# Mutating a minibinder against a Bdellovibrio acetyltransferase

The target is a putative acetyltransferase from Bdellovibrio.

Target sequence: MKVENRLNDKFVLAIPGAGEGVLSYRRGRNNALDLYSTVVPEAARGQNLGDKLVRAALDFAKQEGVKVIPTCPYVAHWFSKHPEESGMLL

Starting binder sequence: QKSPKEIIKEGSEFYASYFNKEGPDKQAEMYTYQLVDLFMDEMPGLSYKELEKLFSKEIEKLKKEFLKKNQ

Computed backbone of the complex, before any changes:
């Protein structure tokens, strides 16, 4: 499944029969992606949608040459579990 | 190696630091599911339903503490 980037608004991942995972973002200091809200539908629990959403945001940030800000608790915890990506933090 | 009890307690406490007065009931529901998704692979001896119950119990306790201190 491919994550859709609705520019300057949110990353969206639709799962057939289970709804949509959403990672909302806005531009912050130094044009960083401020990842401020993560919502995963109940029916899609255990399908690792949050990981896919964060990784898509990181790919986009890398393409633009910007950092990310882990404002929501999901993203902050995600980075604690993936220290190899800590270089992307503002 | 952290025990399942430690993971549940520490993860829930971190999320509880984000509670706010406007939506603690919705926050608690969302936090429980996010915590299960983040940590289920670290506790393979517990089912999704068991993890949901354990995280929900801890998050609800912390919500009640937040409401007492901030209301």
């Amino acid at each position: 499944m491919k994550v859709e980037n609705r520019l300057n608004d949110k990353f969206v991942l639709a799962i057939p029969g289970a709804g949509e995972g959403v990672l909302s973002y806005r531009r912050g200091r130094n044009n960083a992606l401020d990842l401020y809200s993560t919502v995963v539908p109940e029916a899609a629990r255990g399908q690792n949608l949050g990981d896919k959403l964060v990784r898509a945001a990181l790919d986009f940030a890398k393409q633009e040459g910007v950092k990310v800000i882990p404002t929501c608790p999901y993203v902050a915890h995600w980075f604690s579990k993936h220290p190899e990506e800590s270089g992307m933090l503002l | 190696q952290k025990s399942p009890k430690e993971i549940i307690k520490e993860g829930s406490e971190f999320y509880a630091s984000y509670f706010n007065k406007e939506g603690p009931d919705k926050q608690a529901e969302m936090y429980t599911y996010q915590l299960v998704d983040l940590f289920m692979d670290e506790m393979p001896g517990l089912s999704y339903k068991e993890l949901e119950k354990l995280f929900s119990k801890e998050i609800e306790k912390l919500k009640k503490e937040f409401l007492k201190k901030n209301q």

Structures and outcomes alike are computed rather than measured, with each effect judged by comparing predicted interfaces.

## 1. Met30→Ile/Asp37→Glu

What does Met30→Ile/Asp37→Glu do to the starting binder?

Predicted binding is essentially unchanged, so the starting design remains the current lead. On the binder's second helix, residue 30 only grazes target Thr38 and Val39 in either form, and Glu37 keeps aspartate's hydrogen bond to the target's Gly46 backbone. Added contacts, including a salt bridge from binder Glu29 to target Arg45, bring no clear gain.

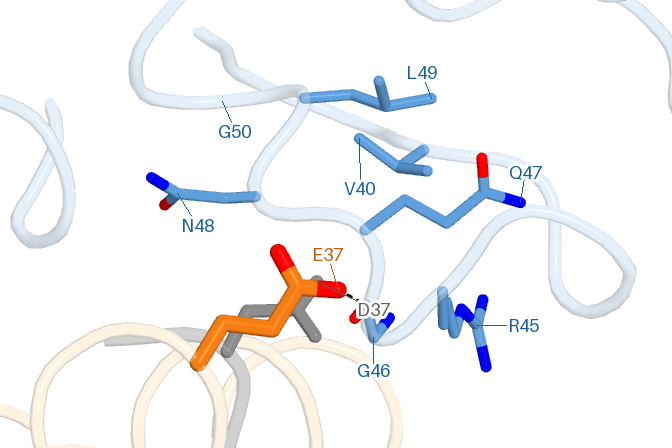
Asp37→Glu near target Arg45, Gly46 and Asn48, with the old side chain gray, the new one orange and target residues blue. These views use one predicted model apiece and draw its polar contacts as dashes; the discussion ignores those that don't recur across predictions.

## 2. Gly23→Asn/Asp37→Glu

How does Gly23→Asn/Asp37→Glu compare with the current lead?

It is predicted to be tolerated, with no real benefit, and is not kept. Binder residue 23 lies in a loop and makes no lasting target contact before or after. Glu37 again preserves the backbone hydrogen bond and rests against target Arg45 and Gly46, suggesting that either acid fits.

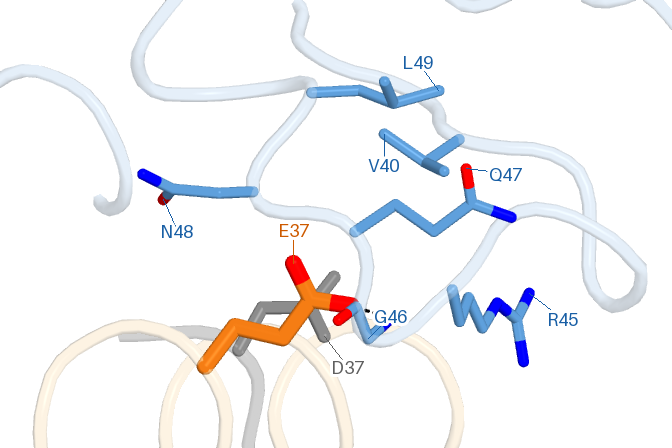
Asp37→Glu beside target Arg45, Gly46 and Asn48.

## 3. Met30→Ile/Phe39→Asn

What follows from Met30→Ile/Phe39→Asn?

Predicted binding is greatly improved, and this variant becomes the current lead. Phe39, on the binder's second helix, lay against target His77 and Lys81; Asn39 hydrogen-bonds to both. A small polar group plausibly suits these polar partners better than a phenyl ring. Ile30 has no consistent target contact, so position 39 is the likelier cause, although it is not tested alone.

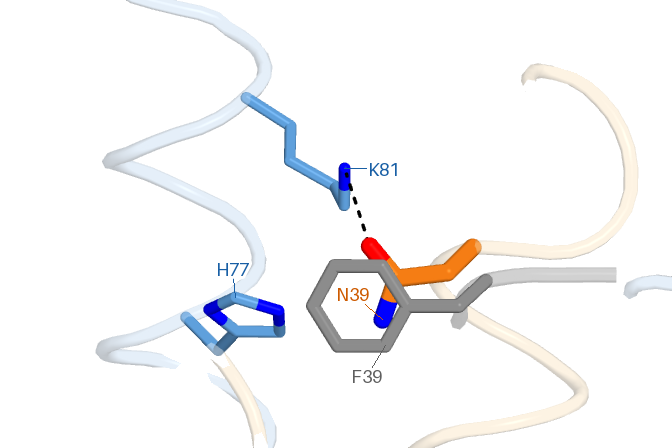
Phe39→Asn with target His77 and Lys81.

## 4. Tyr31→Phe/Glu42→Gly

How does the binder fare with Tyr31→Phe/Glu42→Gly?

It underperforms severely in silico and is discarded. No reliable bound arrangement emerges, so only the old contacts offer clues. Binder Tyr31 merely brushed target Pro73, while binder Glu42 formed a salt bridge with target Lys81. Glycine removes that charge and may also loosen the second helix.

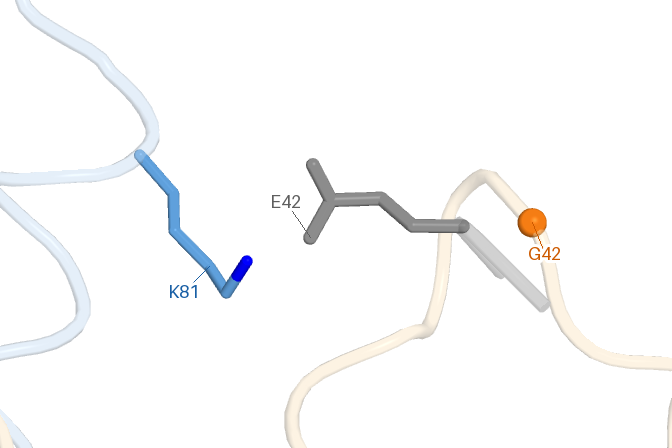
Binder Glu42→Gly near target Lys81, with the variant overlaid on the earlier design's pose.

## 5. Tyr15→Ser/Met40→Gln

What is the effect of Tyr15→Ser/Met40→Gln?

The pair is predicted to be highly damaging, and the current lead stands. From the binder's first helix, Tyr15 covered target Pro73 and His77 and hydrogen-bonded to the Tyr74 backbone. Serine seems too short for this, and only skims His77. Binder Asn39 also loses its bond to that histidine, while binder residue 40 stays marginal beside target Gly46.

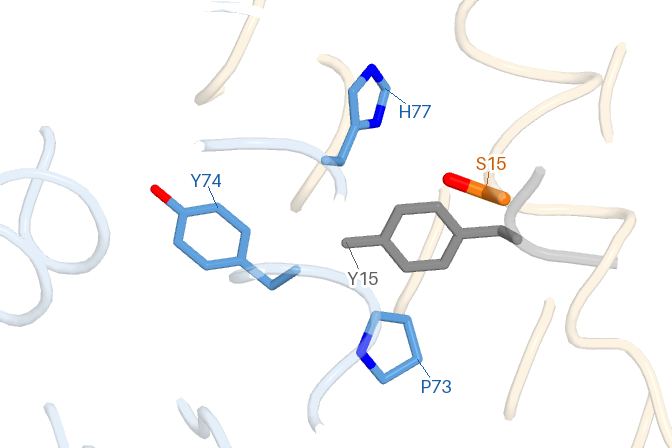
Tyr15→Ser with target Pro73, Tyr74 and His77.

## 6. Lys5→Glu/Leu38→Ile

Where does Lys5→Glu/Leu38→Ile leave the design?

Predicted binding is reduced, so neither mutation is kept. Binder residue 5 has no stable target contact with either charge. On the second helix, binder Leu38 nestled among target Tyr74, His77, Trp78 and Lys81. Isoleucine misses Trp78, perhaps because it branches closer to the backbone and fills the space differently.

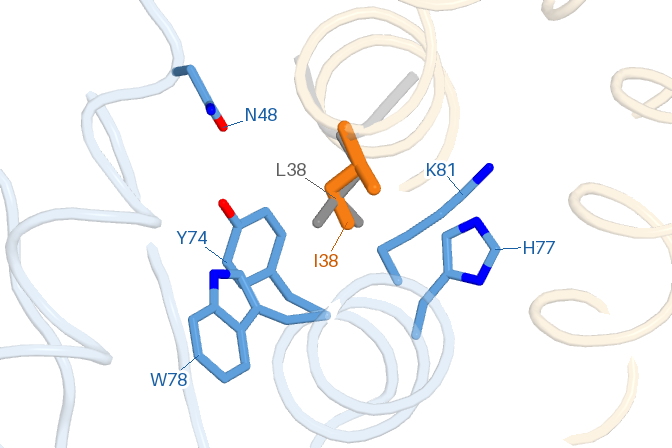
Leu38→Ile among target Tyr74, His77, Trp78 and Lys81.

## 7. Leu35→Met/Leu38→Val

What happens with Leu35→Met/Leu38→Val?

This variant underperforms the current lead by a wide margin in silico and is dropped. Binder residue 35 hardly reaches target His77 either way, but Val38, like isoleucine, loses target Trp78. Binder Tyr15 also shifts its hydrogen bond from the target's Tyr74 backbone to His77, which loses its bond with binder Asn39. The shorter side chain may unsettle the whole patch.

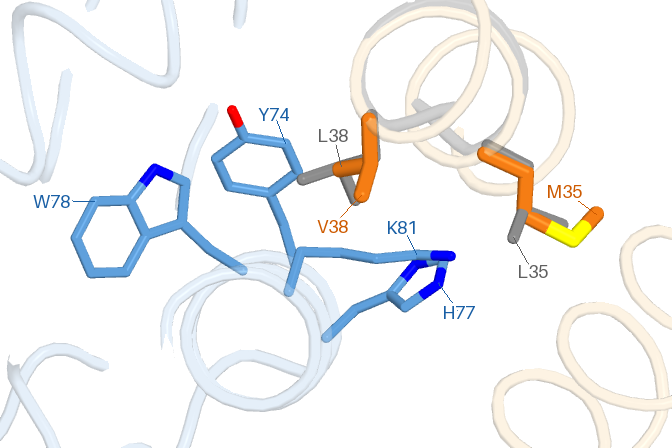
Leu35→Met/Leu38→Val near target Tyr74, His77, Trp78 and Lys81.

## 8. Phe14→Met/Asn39→Phe

How does the prediction respond to Phe14→Met/Asn39→Phe?

Predicted binding is sharply reduced, leaving the current lead in place. Phe14, on the binder's first helix, spanned target Pro73, Ala76 and His77, whereas methionine retains only His77. Restoring binder Phe39 removes the hydrogen bonds to target His77 and Lys81. Either loss could contribute.

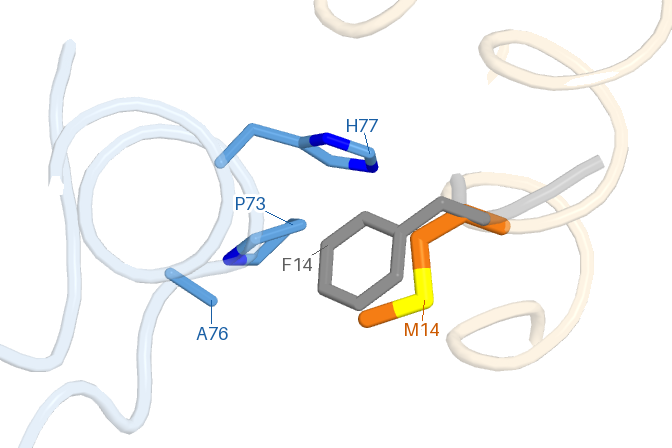
Phe14→Met beside target Pro73, Ala76 and His77.

## 9. Phe14→Leu/Tyr15→Gly

What does Phe14→Leu/Tyr15→Gly bring?

These mutations are predicted to be very damaging and are set aside. Binder Leu14 leans only on target His77, and Gly15 offers just a backbone hydrogen bond to the same residue. Neither covers target Pro73, which suggests that the two lost rings matter, as aromatic faces often stack well against proline.

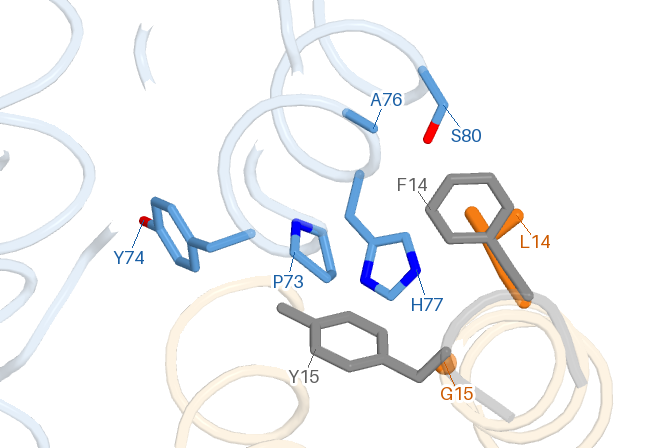
Phe14→Leu/Tyr15→Gly with target Pro73, Tyr74, Ala76 and His77.

## 10. Phe14→Trp/Leu38→Val

How does Phe14→Trp/Leu38→Val perform?

In silico it underperforms heavily, and it is not adopted. Binder Trp14 keeps target Ala76 but loses Pro73 and His77, so an aromatic ring alone may not ensure a fit. Binder Val38 holds only target His77. Valine also appears in variant 7, and the drop cannot be assigned to tryptophan alone.

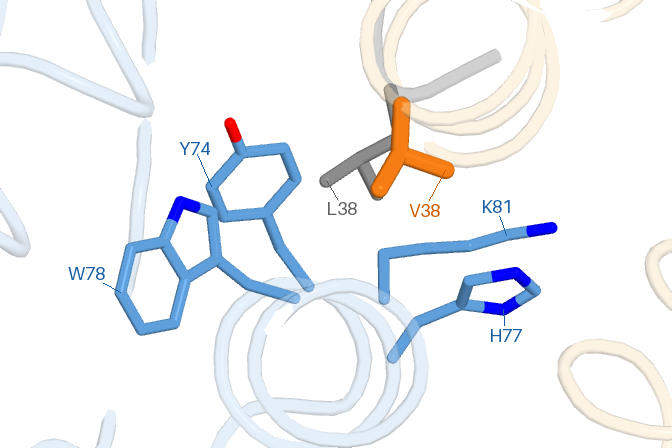
Leu38→Val with target Tyr74, His77, Trp78 and Lys81.

## 11. Tyr18→Val/Met40→Phe

What results from Tyr18→Val/Met40→Phe?

Predicted binding is much reduced, and the current lead stays. The variant cannot be placed on the target with confidence. Tyr18, on the binder's first helix, rested on target Pro73, while binder Met40 scarcely met target Gly46. Losing the ring is a plausible cause, though added bulk at position 40 could also interfere.

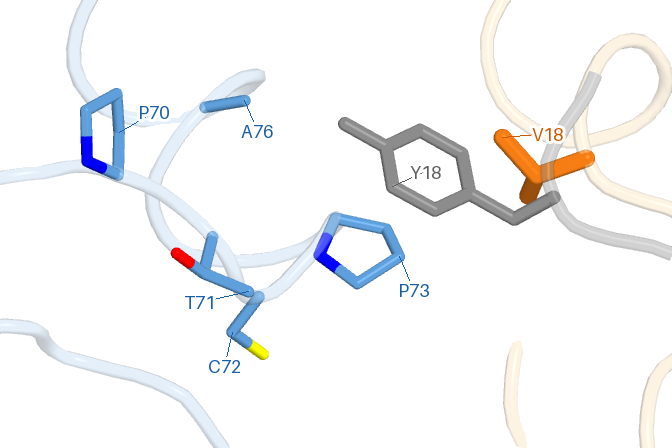
Tyr18→Val near target Cys72 and Pro73, with the variant superimposed on the earlier design's pose.

## 12. Asp37→Glu/Asn39→Ser

How does Asp37→Glu/Asn39→Ser measure up?

It is predicted to be advantageous and becomes the current lead. Binder Glu37 hydrogen-bonds to the target backbone at Asn48 as well as Gly46, and binder Glu29 gains a salt bridge with target Arg45, though it also nears the target's like-charged Glu42. Binder Ser39 gives up asparagine's hydrogen bonds and only brushes target Lys81.

Glutamate's longer reach may explain the gain, but variants 1 and 2 carried it without the Asn48 bond or a clear benefit, so any advantage seems to depend on context.

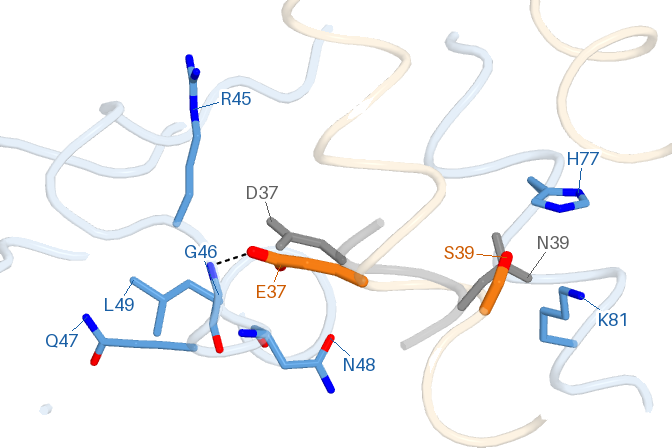
Asp37→Glu/Asn39→Ser with target Gly46, Asn48, His77 and Lys81.

## 13. Tyr31→Asn/Gln34→Phe

What comes of Tyr31→Asn/Gln34→Phe?

The variant strongly underperforms in silico, yields no dependable complex and is rejected. Binder Tyr31 was peripheral, but Gln34, also on the second helix, hydrogen-bonded to the target's Thr38 backbone and lay against Tyr74. Phenylalanine's side chain cannot make that bond and may crowd the site.

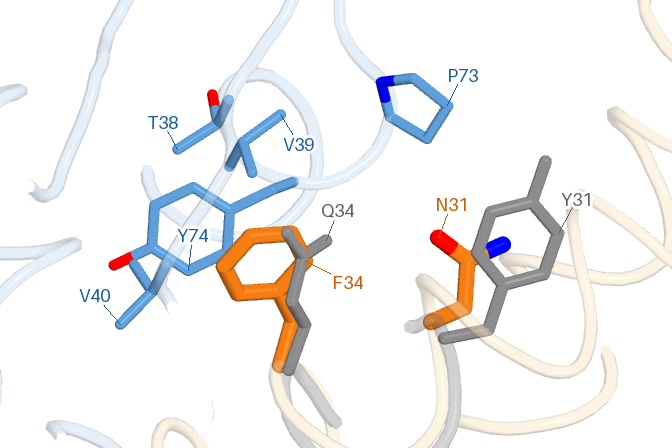
Tyr31→Asn/Gln34→Phe near target Thr38, Pro73 and Tyr74.

## 14. Tyr15→His/Gln34→His

What should be expected of Tyr15→His/Gln34→His?

Predicted binding is greatly reduced, and the mutations are not carried forward. Binder Tyr15 and Gln34 each combined packing with a hydrogen bond to the target backbone, at Tyr74 and Thr38 respectively. Histidine can hydrogen-bond too, but perhaps with unsuitable reach or geometry. The variant's placement is too uncertain to tell.

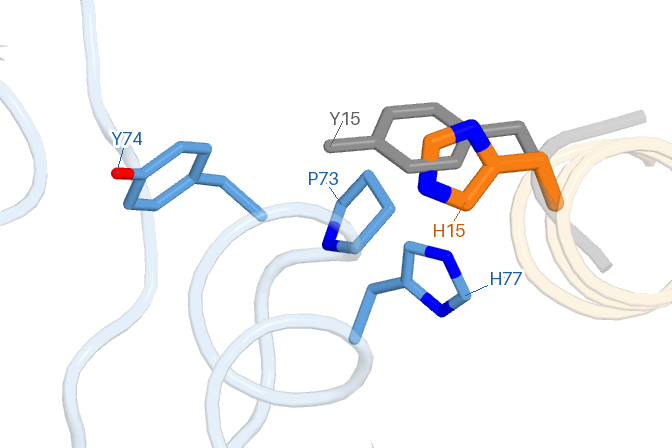
Tyr15→His beside target Pro73, Tyr74 and His77, with the variant mapped onto the earlier design's pose.

## 15. Ser39→Asn/Glu42→Ile

How does Ser39→Asn/Glu42→Ile affect the design?

The combination is predicted to be damaging, so the current lead is retained. Binder Asn39 regains a hydrogen bond to target His77, but Ile42 cannot form the salt bridge with target Lys81 and hardly contacts it. Binder Glu37 also loses its bond to target Asn48. These losses appear to outweigh the gain.

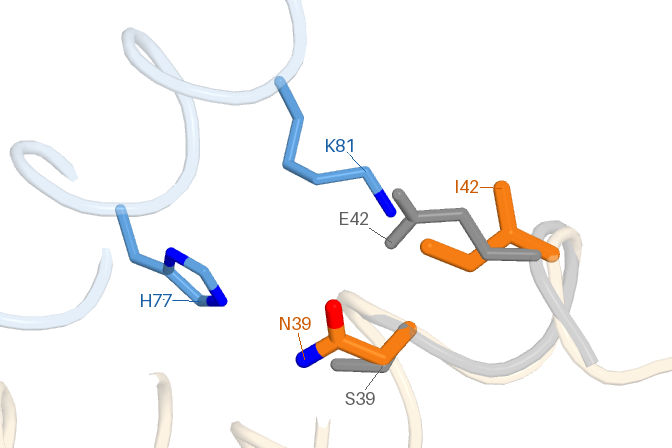
Ser39→Asn/Glu42→Ile with target His77 and Lys81.

## 16. Glu37→Tyr/Glu42→Gln

What does the binder make of Glu37→Tyr/Glu42→Gln?

Its predicted binding is steeply reduced, with no trustworthy bound structure, and the variant is not kept. Tyrosine probably cannot reproduce binder Glu37's bonds to the target backbone at Gly46 and Asn48, and glutamine lacks the charge to pair with target Lys81. The two effects cannot be separated.

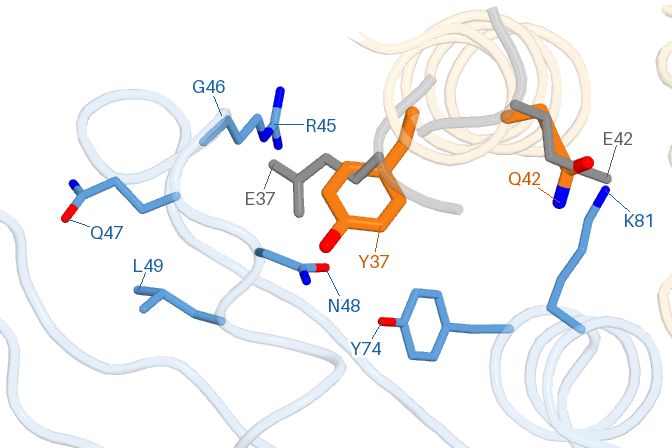
Glu37→Tyr/Glu42→Gln near target Gly46, Asn48 and Lys81, with the variant overlaid on the earlier design's pose.

## What this target wants from a binder

The best design is variant 12, which carries Met30→Ile/Asp37→Glu/Phe39→Ser relative to the start. It far outperforms the starting binder in silico, and its interface is confidently predicted.

Final binder sequence: QKSPKEIIKEGSEFYASYFNKEGPDKQAEIYTYQLVELSMDEMPGLSYKELEKLFSKEIEKLKKEFLKKNQ

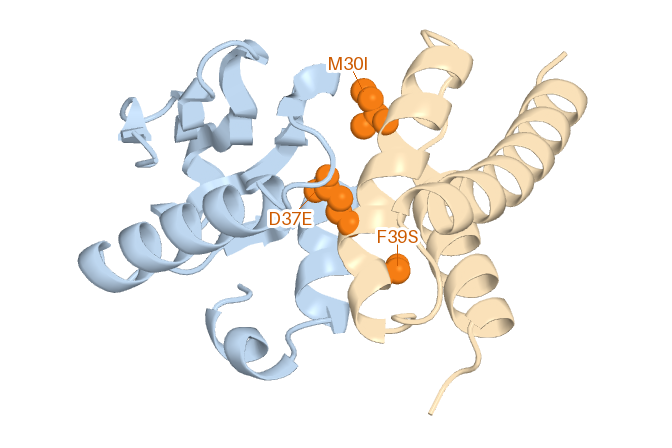
The whole final complex, with the target pale blue, the binder pale orange and side chains that differ from the start as orange spheres.

The predictions favor an aromatic cluster on the binder's first helix, with Phe14, Tyr15 and Tyr18 around target Pro73 and Tyr15 also bonding to the target's Tyr74 backbone. On the second helix, they favor leucine at position 38, which reaches target Trp78 where isoleucine and valine do not.

The preferred contacts around this core are polar: binder Gln34 to the target's Thr38 backbone, an acid at binder position 37 to the target's Gly46 loop, and binder Glu42 to target Lys81. Binder position 39 does better with a small polar residue, asparagine or serine, than with phenylalanine.

Because mutations come in pairs, these preferences are inferences. They argue against shrinking or reshaping the aromatic cluster, placing rings at binder positions 34, 37 or 39, branching near the backbone at 38, and removing the negative charge at 42.